Student: The target is urease subunit gamma from Nitrososphaerota: MIDIQIIIKGEKAQNSFSQKYYYPHESDEEIFFNSVQLVIARIEKKLKINLNEVLTIFLDFLVREHRKKRDIDEIKENLSKLLTHDQVLIGVPELVKKIEFSGRIDLNPKFTIVLNEPILIPEYIIKA

The starting nanobody, numbered sequentially, is: EVQLVESGGGLVQAGGSLRLSCVASGINLGGHYAAWYRQPPGNERDWVATIFIVYTDYADSVKGRFTVSRDNAKNTLYLQMNSLEPEDTATYYCWDGRTDIWGQGTLVTVSS

Tutor: Every structure and outcome here is computed rather than measured.

Student: In the first trial, is the binder swap Y55L a good idea or a bad idea for binding?

Tutor: A bad idea here: predicted binding drops sharply. Y55, in CDR2, rests against the target's F61, N78, K81 and L82 and hydrogen-bonds to N78. With leucine, the complex cannot be placed reliably, so this starting design may lean on those tyrosine contacts.

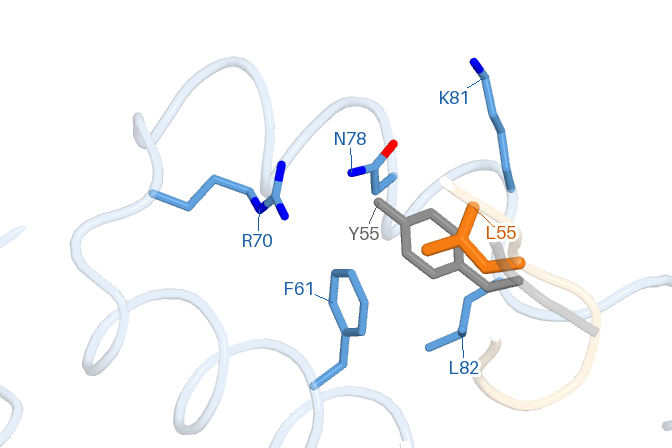
Y55L near target F61, N78, K81 and L82, with the old side chain gray, the new one orange and target residues blue. The close-ups each come from a single predicted structure, whose polar contacts are dashed; only those that persist from model to model count as bonds in the text.

Student: Does I53V make the binder stick better?

Tutor: No, predicted binding is worse. I53, in CDR2, touches the target's I43 and I57, while valine reaches only I43. Binder N72 gains a hydrogen bond to target E44, but binder Y33 loses touch with target K68. The shorter side chain probably underfills a hydrophobic patch.

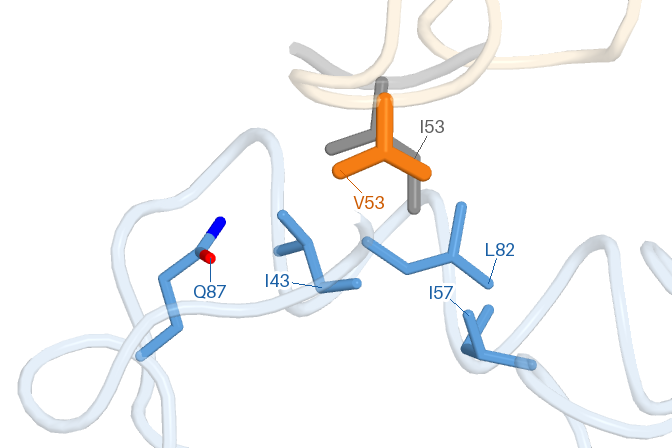
I53V near target I43 and I57.

Student: Does Y33F make it a weaker binder?

Tutor: Yes, far weaker in the prediction. Y33, in CDR1, lies against the target's F61, R64, E65 and K68 and hydrogen-bonds to E65. Phenylalanine lacks only the hydroxyl, yet gives no trustworthy pose, suggesting that this bond is an anchor.

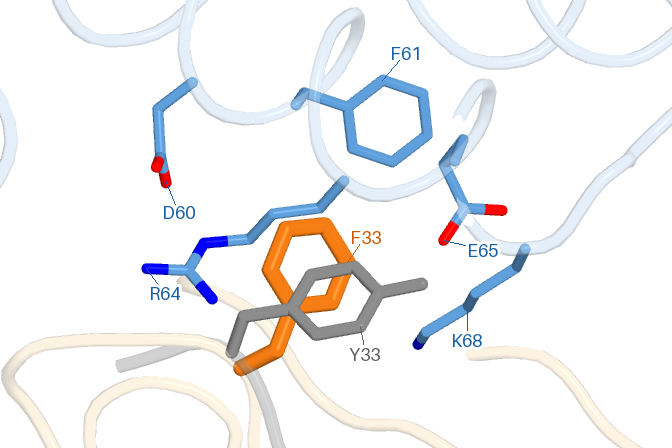
Y33F near target F61, R64, E65 and K68.

Student: Is R98F deleterious to binding?

Tutor: No, it is predicted to be advantageous, and we keep it. In CDR3, arginine touches only the target's Q37, whereas phenylalanine also meets V36, I40 and R64. Binder H32 gives up its contacts with Q37 and I40, but a ring appears to suit this partly hydrophobic helical surface.

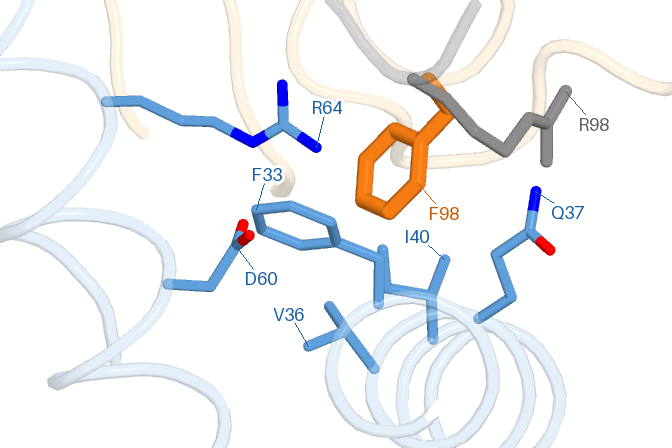
R98F near target V36, Q37, I40 and R64.

Student: Would Y55K improve, impair or maintain binding?

Tutor: It is expected to impair it severely. Tyrosine's contacts with target F61, N78 and L82 give way to an uncertain pose. A positive charge is plausibly unwelcome against the nonpolar F61 and L82, with target K81 nearby.

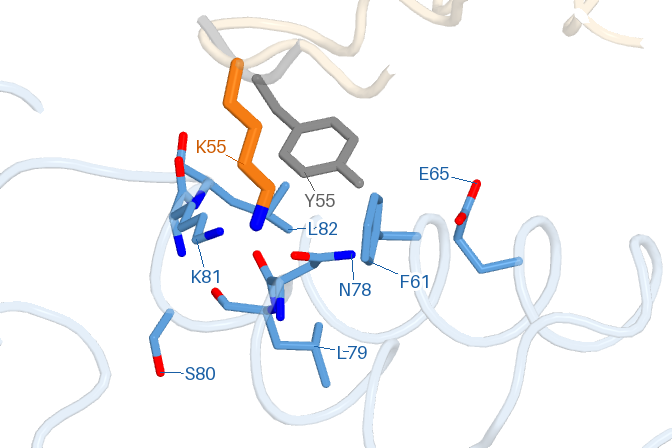
Y55K laid onto the earlier design's pose, near target F61, N78, K81 and L82.

Student: Any binding penalty from G31Q?

Tutor: Yes, a predicted penalty. G31, in CDR1, hydrogen-bonds to target E44 through its backbone. Glutamine also bonds to E44 and presses against it, and binder D57 moves away from the like-charged target E65. These contacts don't explain the loss; perhaps the loop needs glycine's flexibility.

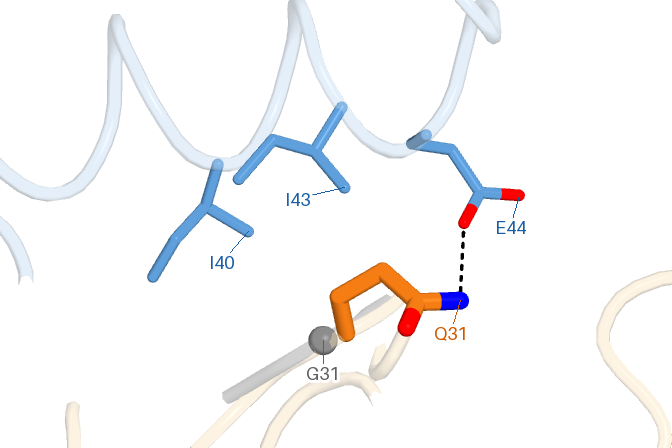
G31Q near target I40, I43 and E44.

Student: Is V54N a good idea or a bad one?

Tutor: A good one: predicted affinity rises, and it joins R98F in the best design so far. This CDR2 valine only grazes the target's K81, L82 and Q87. Asparagine sits against L82 and hydrogen-bonds to both its backbone and Q87, while binder Y55 regains contact with K81. An amide seems to satisfy polar groups that valine cannot.

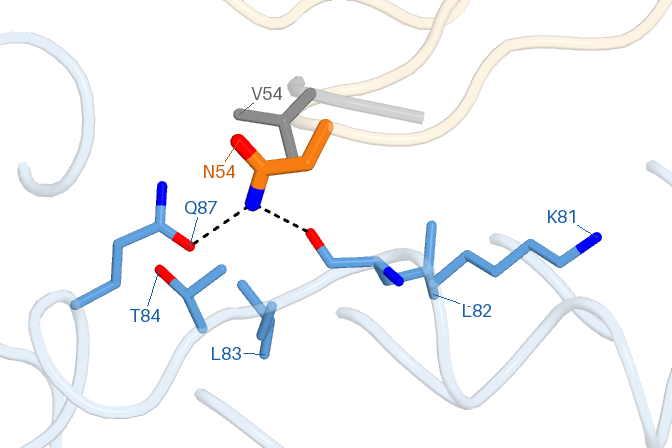
V54N near target K81, L82 and Q87.

Student: Does N28T tighten the binder's hold?

Tutor: No, predicted binding stays roughly level, so the swap is left out. Neither side chain at this CDR1 position makes lasting contact with the target.

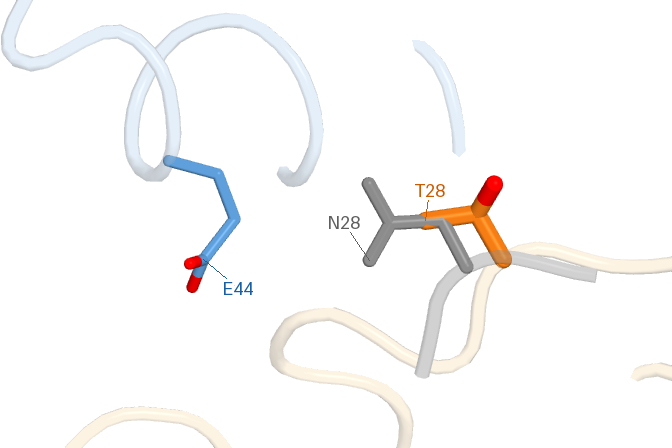
N28T with target E44.

Student: Does F52L weaken the binder?

Tutor: Yes, it is modelled as weaker. F52, in CDR2, spans the target's I40, I57, F61 and L82. Leucine retains only F61 and L82, so it is probably too small to bridge this hydrophobic surface.

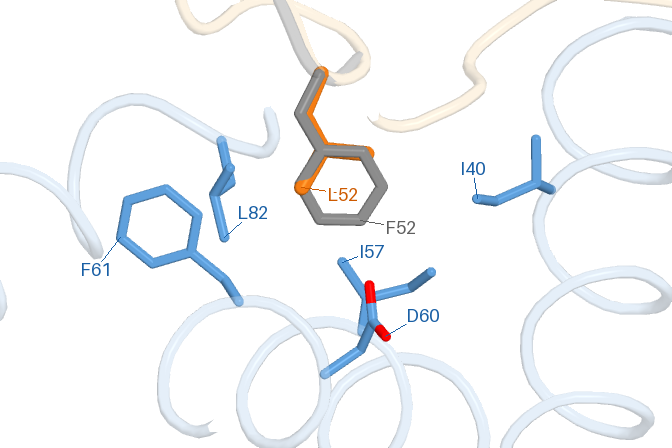
F52L near target I40, I57, F61 and L82.

Student: Is G97E harmful to binding?

Tutor: Yes, it is predicted to be very harmful. Glutamate at this CDR3 position forms salt bridges with the target's R64 and K68, but glycine's backbone hydrogen bond to R64 disappears. So does the bond from binder T50 to K68, while binder N72 newly touches target E44. A close backbone approach may matter more here than paired charges.

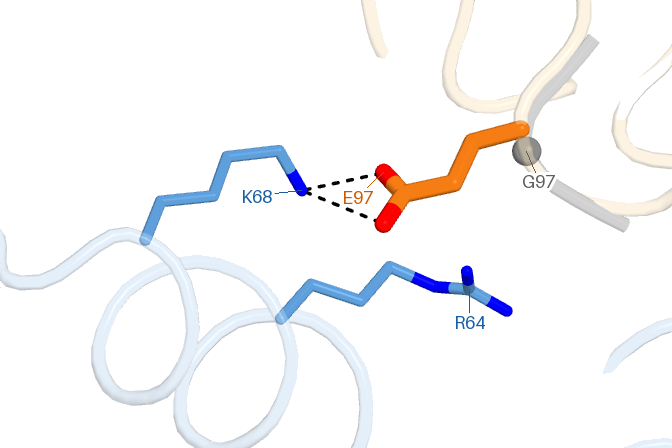
G97E near target R64 and K68.

Student: Would Y55F improve, impair or maintain binding?

Tutor: It is expected to maintain it, so tyrosine stays. Phenylalanine still touches target F61, N78 and K81, losing the L82 contact and the hydrogen bond to N78. The hydroxyl looks dispensable in this design.

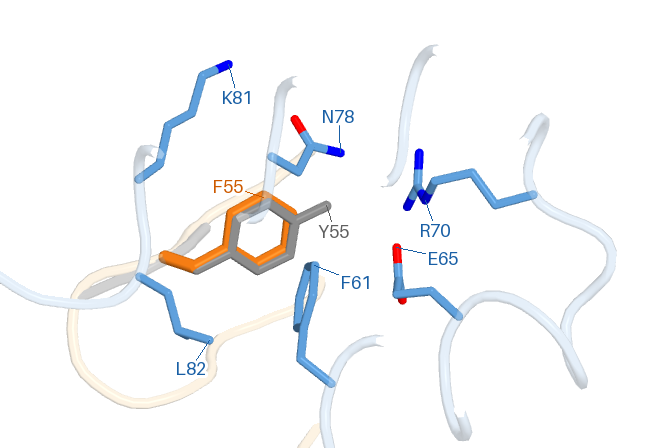
Y55F near target F61, N78, K81 and L82.

Student: Any penalty from F98H?

Tutor: None predicted, and no bonus either, so F98 remains. Histidine keeps the target's Q37, I40 and R64, lets go of V36, and hydrogen-bonds to D60 and R64. The polar gains may offset the lost hydrophobic contact.

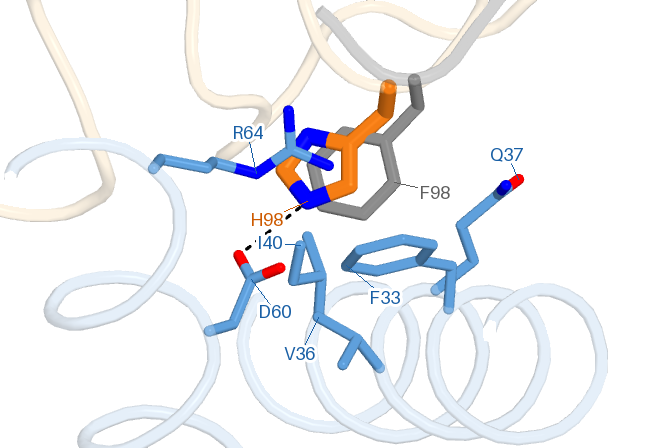
F98H near target V36, Q37, I40, D60 and R64.

Student: Good idea or bad idea: T50Q?

Tutor: Bad idea; computed binding falls. T50, in CDR2, hydrogen-bonds to target K68, and glutamine bonds to both K68 and E65. The contacts don't account for the drop, though a longer, more flexible side chain may be costly to hold in place.

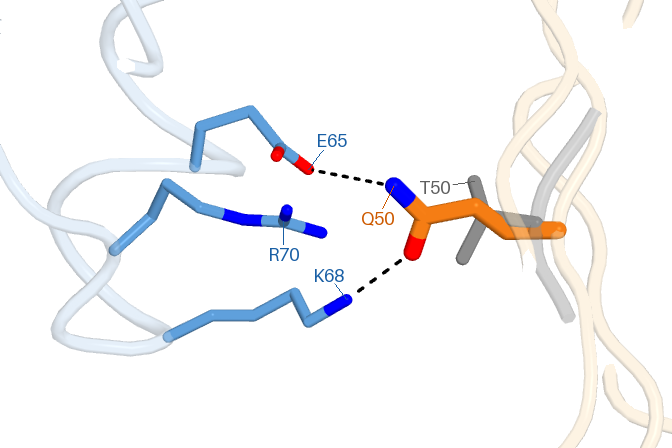
T50Q near target E65 and K68.

Student: Does N28D help the binder stick?

Tutor: No, predicted binding is about the same. Asparagine has no stable partner, and aspartate brings a negative charge near the target's E44. Any repulsion seems too weak to matter, and the swap is set aside.

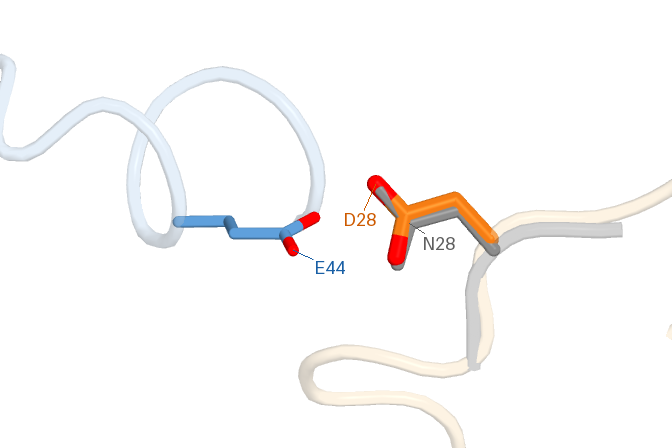
N28D with target E44.

Student: Does Y33S give a weaker binder?

Tutor: Yes, much weaker by prediction. Tyrosine now rests on target R64 and E65 and bonds to E65, while serine leaves the binder without a dependable pose. It has a hydroxyl, but presumably lacks the ring's reach and packing surface.

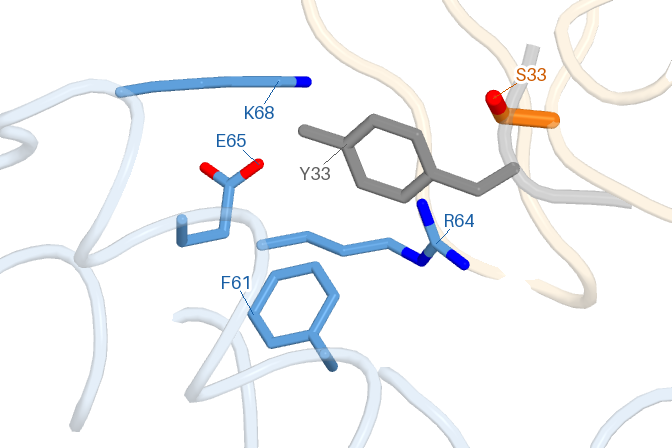
Y33S near target F61, R64, E65 and K68.

Student: Is Y33R deleterious?

Tutor: Yes, strongly so in the prediction. Arginine makes a salt bridge with target E65 but sits near the positive R64 and K68. Binder I53 picks up target L82, yet binder T50 and G97 lose their bonds to K68 and R64, and binder F52 leaves target I57. Repulsion may unsettle the surrounding interface, whereas tyrosine reaches E65 without a charge.

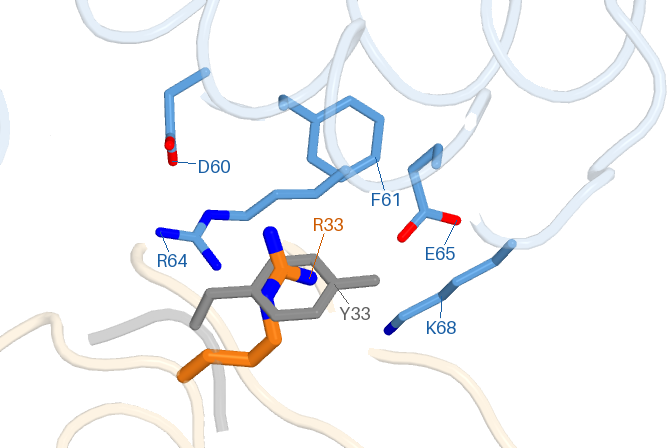
Y33R near target R64, E65 and K68.

Student: What would N28K do: improve, impair or maintain binding?

Tutor: It is predicted to maintain it, and N28 stays. Like asparagine, lysine finds no consistent partner on the target, not even the oppositely charged E44.

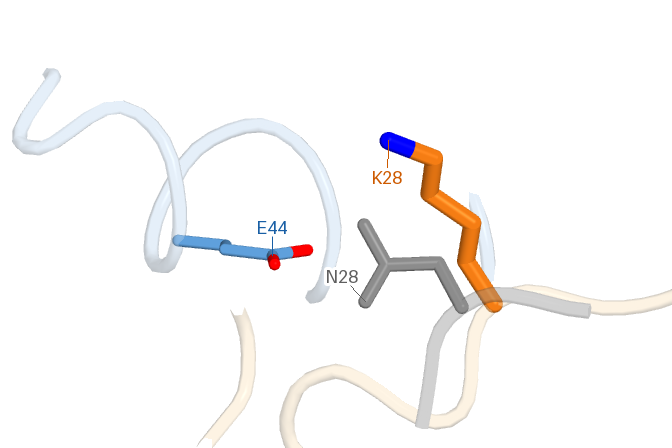
N28K with target E44.

Student: Any penalty from Y55L, now on the design carrying R98F and V54N?

Tutor: None; it is a predicted bonus, and we keep it. Leucine preserves contact with target F61, N78, K81 and L82, and binder D57 takes over the hydrogen bond to N78, losing its salt bridge with target R70. Binder Y37 and W95 engage target K68 as binder T50 releases it.

This same swap fares very badly on the starting design. Perhaps the added grip from F98 and N54 holds the binder in place while its contacts rearrange, though neither is isolated as the cause.

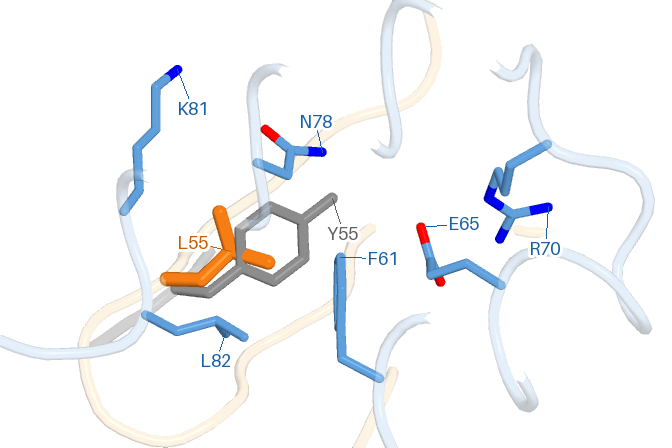
Y55L near target F61, R70, N78, K81 and L82.

Student: Is F98Y a good or bad idea?

Tutor: Neither, really: predicted binding holds steady, so F98 stays. Tyrosine keeps the contacts with target V36, Q37, I40 and R64, and also touches and hydrogen-bonds to D60. As with histidine, added hydrogen bonding brings no clear gain, suggesting that the ring does most of the work.

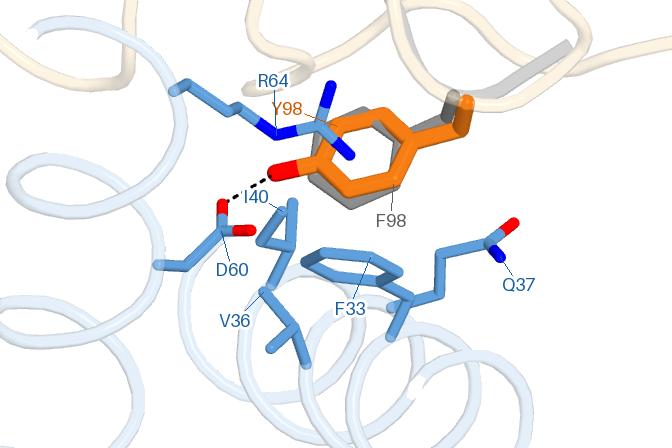
F98Y near target V36, Q37, I40, D60 and R64.

Student: Which design is best overall?

Tutor: The one with V54N, Y55L and R98F, which has a confidently modelled interface and is predicted to bind far better than the start: EVQLVESGGGLVQAGGSLRLSCVASGINLGGHYAAWYRQPPGNERDWVATIFINLTDYADSVKGRFTVSRDNAKNTLYLQMNSLEPEDTATYYCWDGFTDIWGQGTLVTVSS

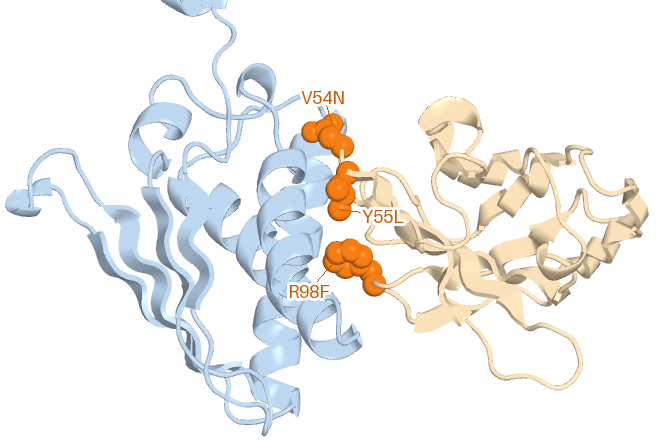
The final complex, with the target pale blue, the binder pale orange and side chains that differ from the start as orange spheres.

Student: What does this target want from a binder?

Tutor: The predictions favor full coverage of its hydrophobic helical surface: binder F52 across target I40, I57, F61 and L82, binder I53 against target I43 and I57, and a ring at binder position 98 beside target Q37, I40 and R64. Binder position 55 favors an uncharged, hydrophobic side chain, with leucine best only once F98 and N54 are present.

The favored polar anchors are binder Y33, with both ring and hydroxyl, at target E65, and binder N54 at target Q87 and the L82 backbone. Binder G31, T50 and G97 are best left small, while position 28 tolerates every swap tried.

The predictions advise against shrinking binder positions 52 and 53, or putting positive charge at 33 or 55. Nor do they reward every extra hydrogen bond or salt bridge: each seems to help only where the side chain fits.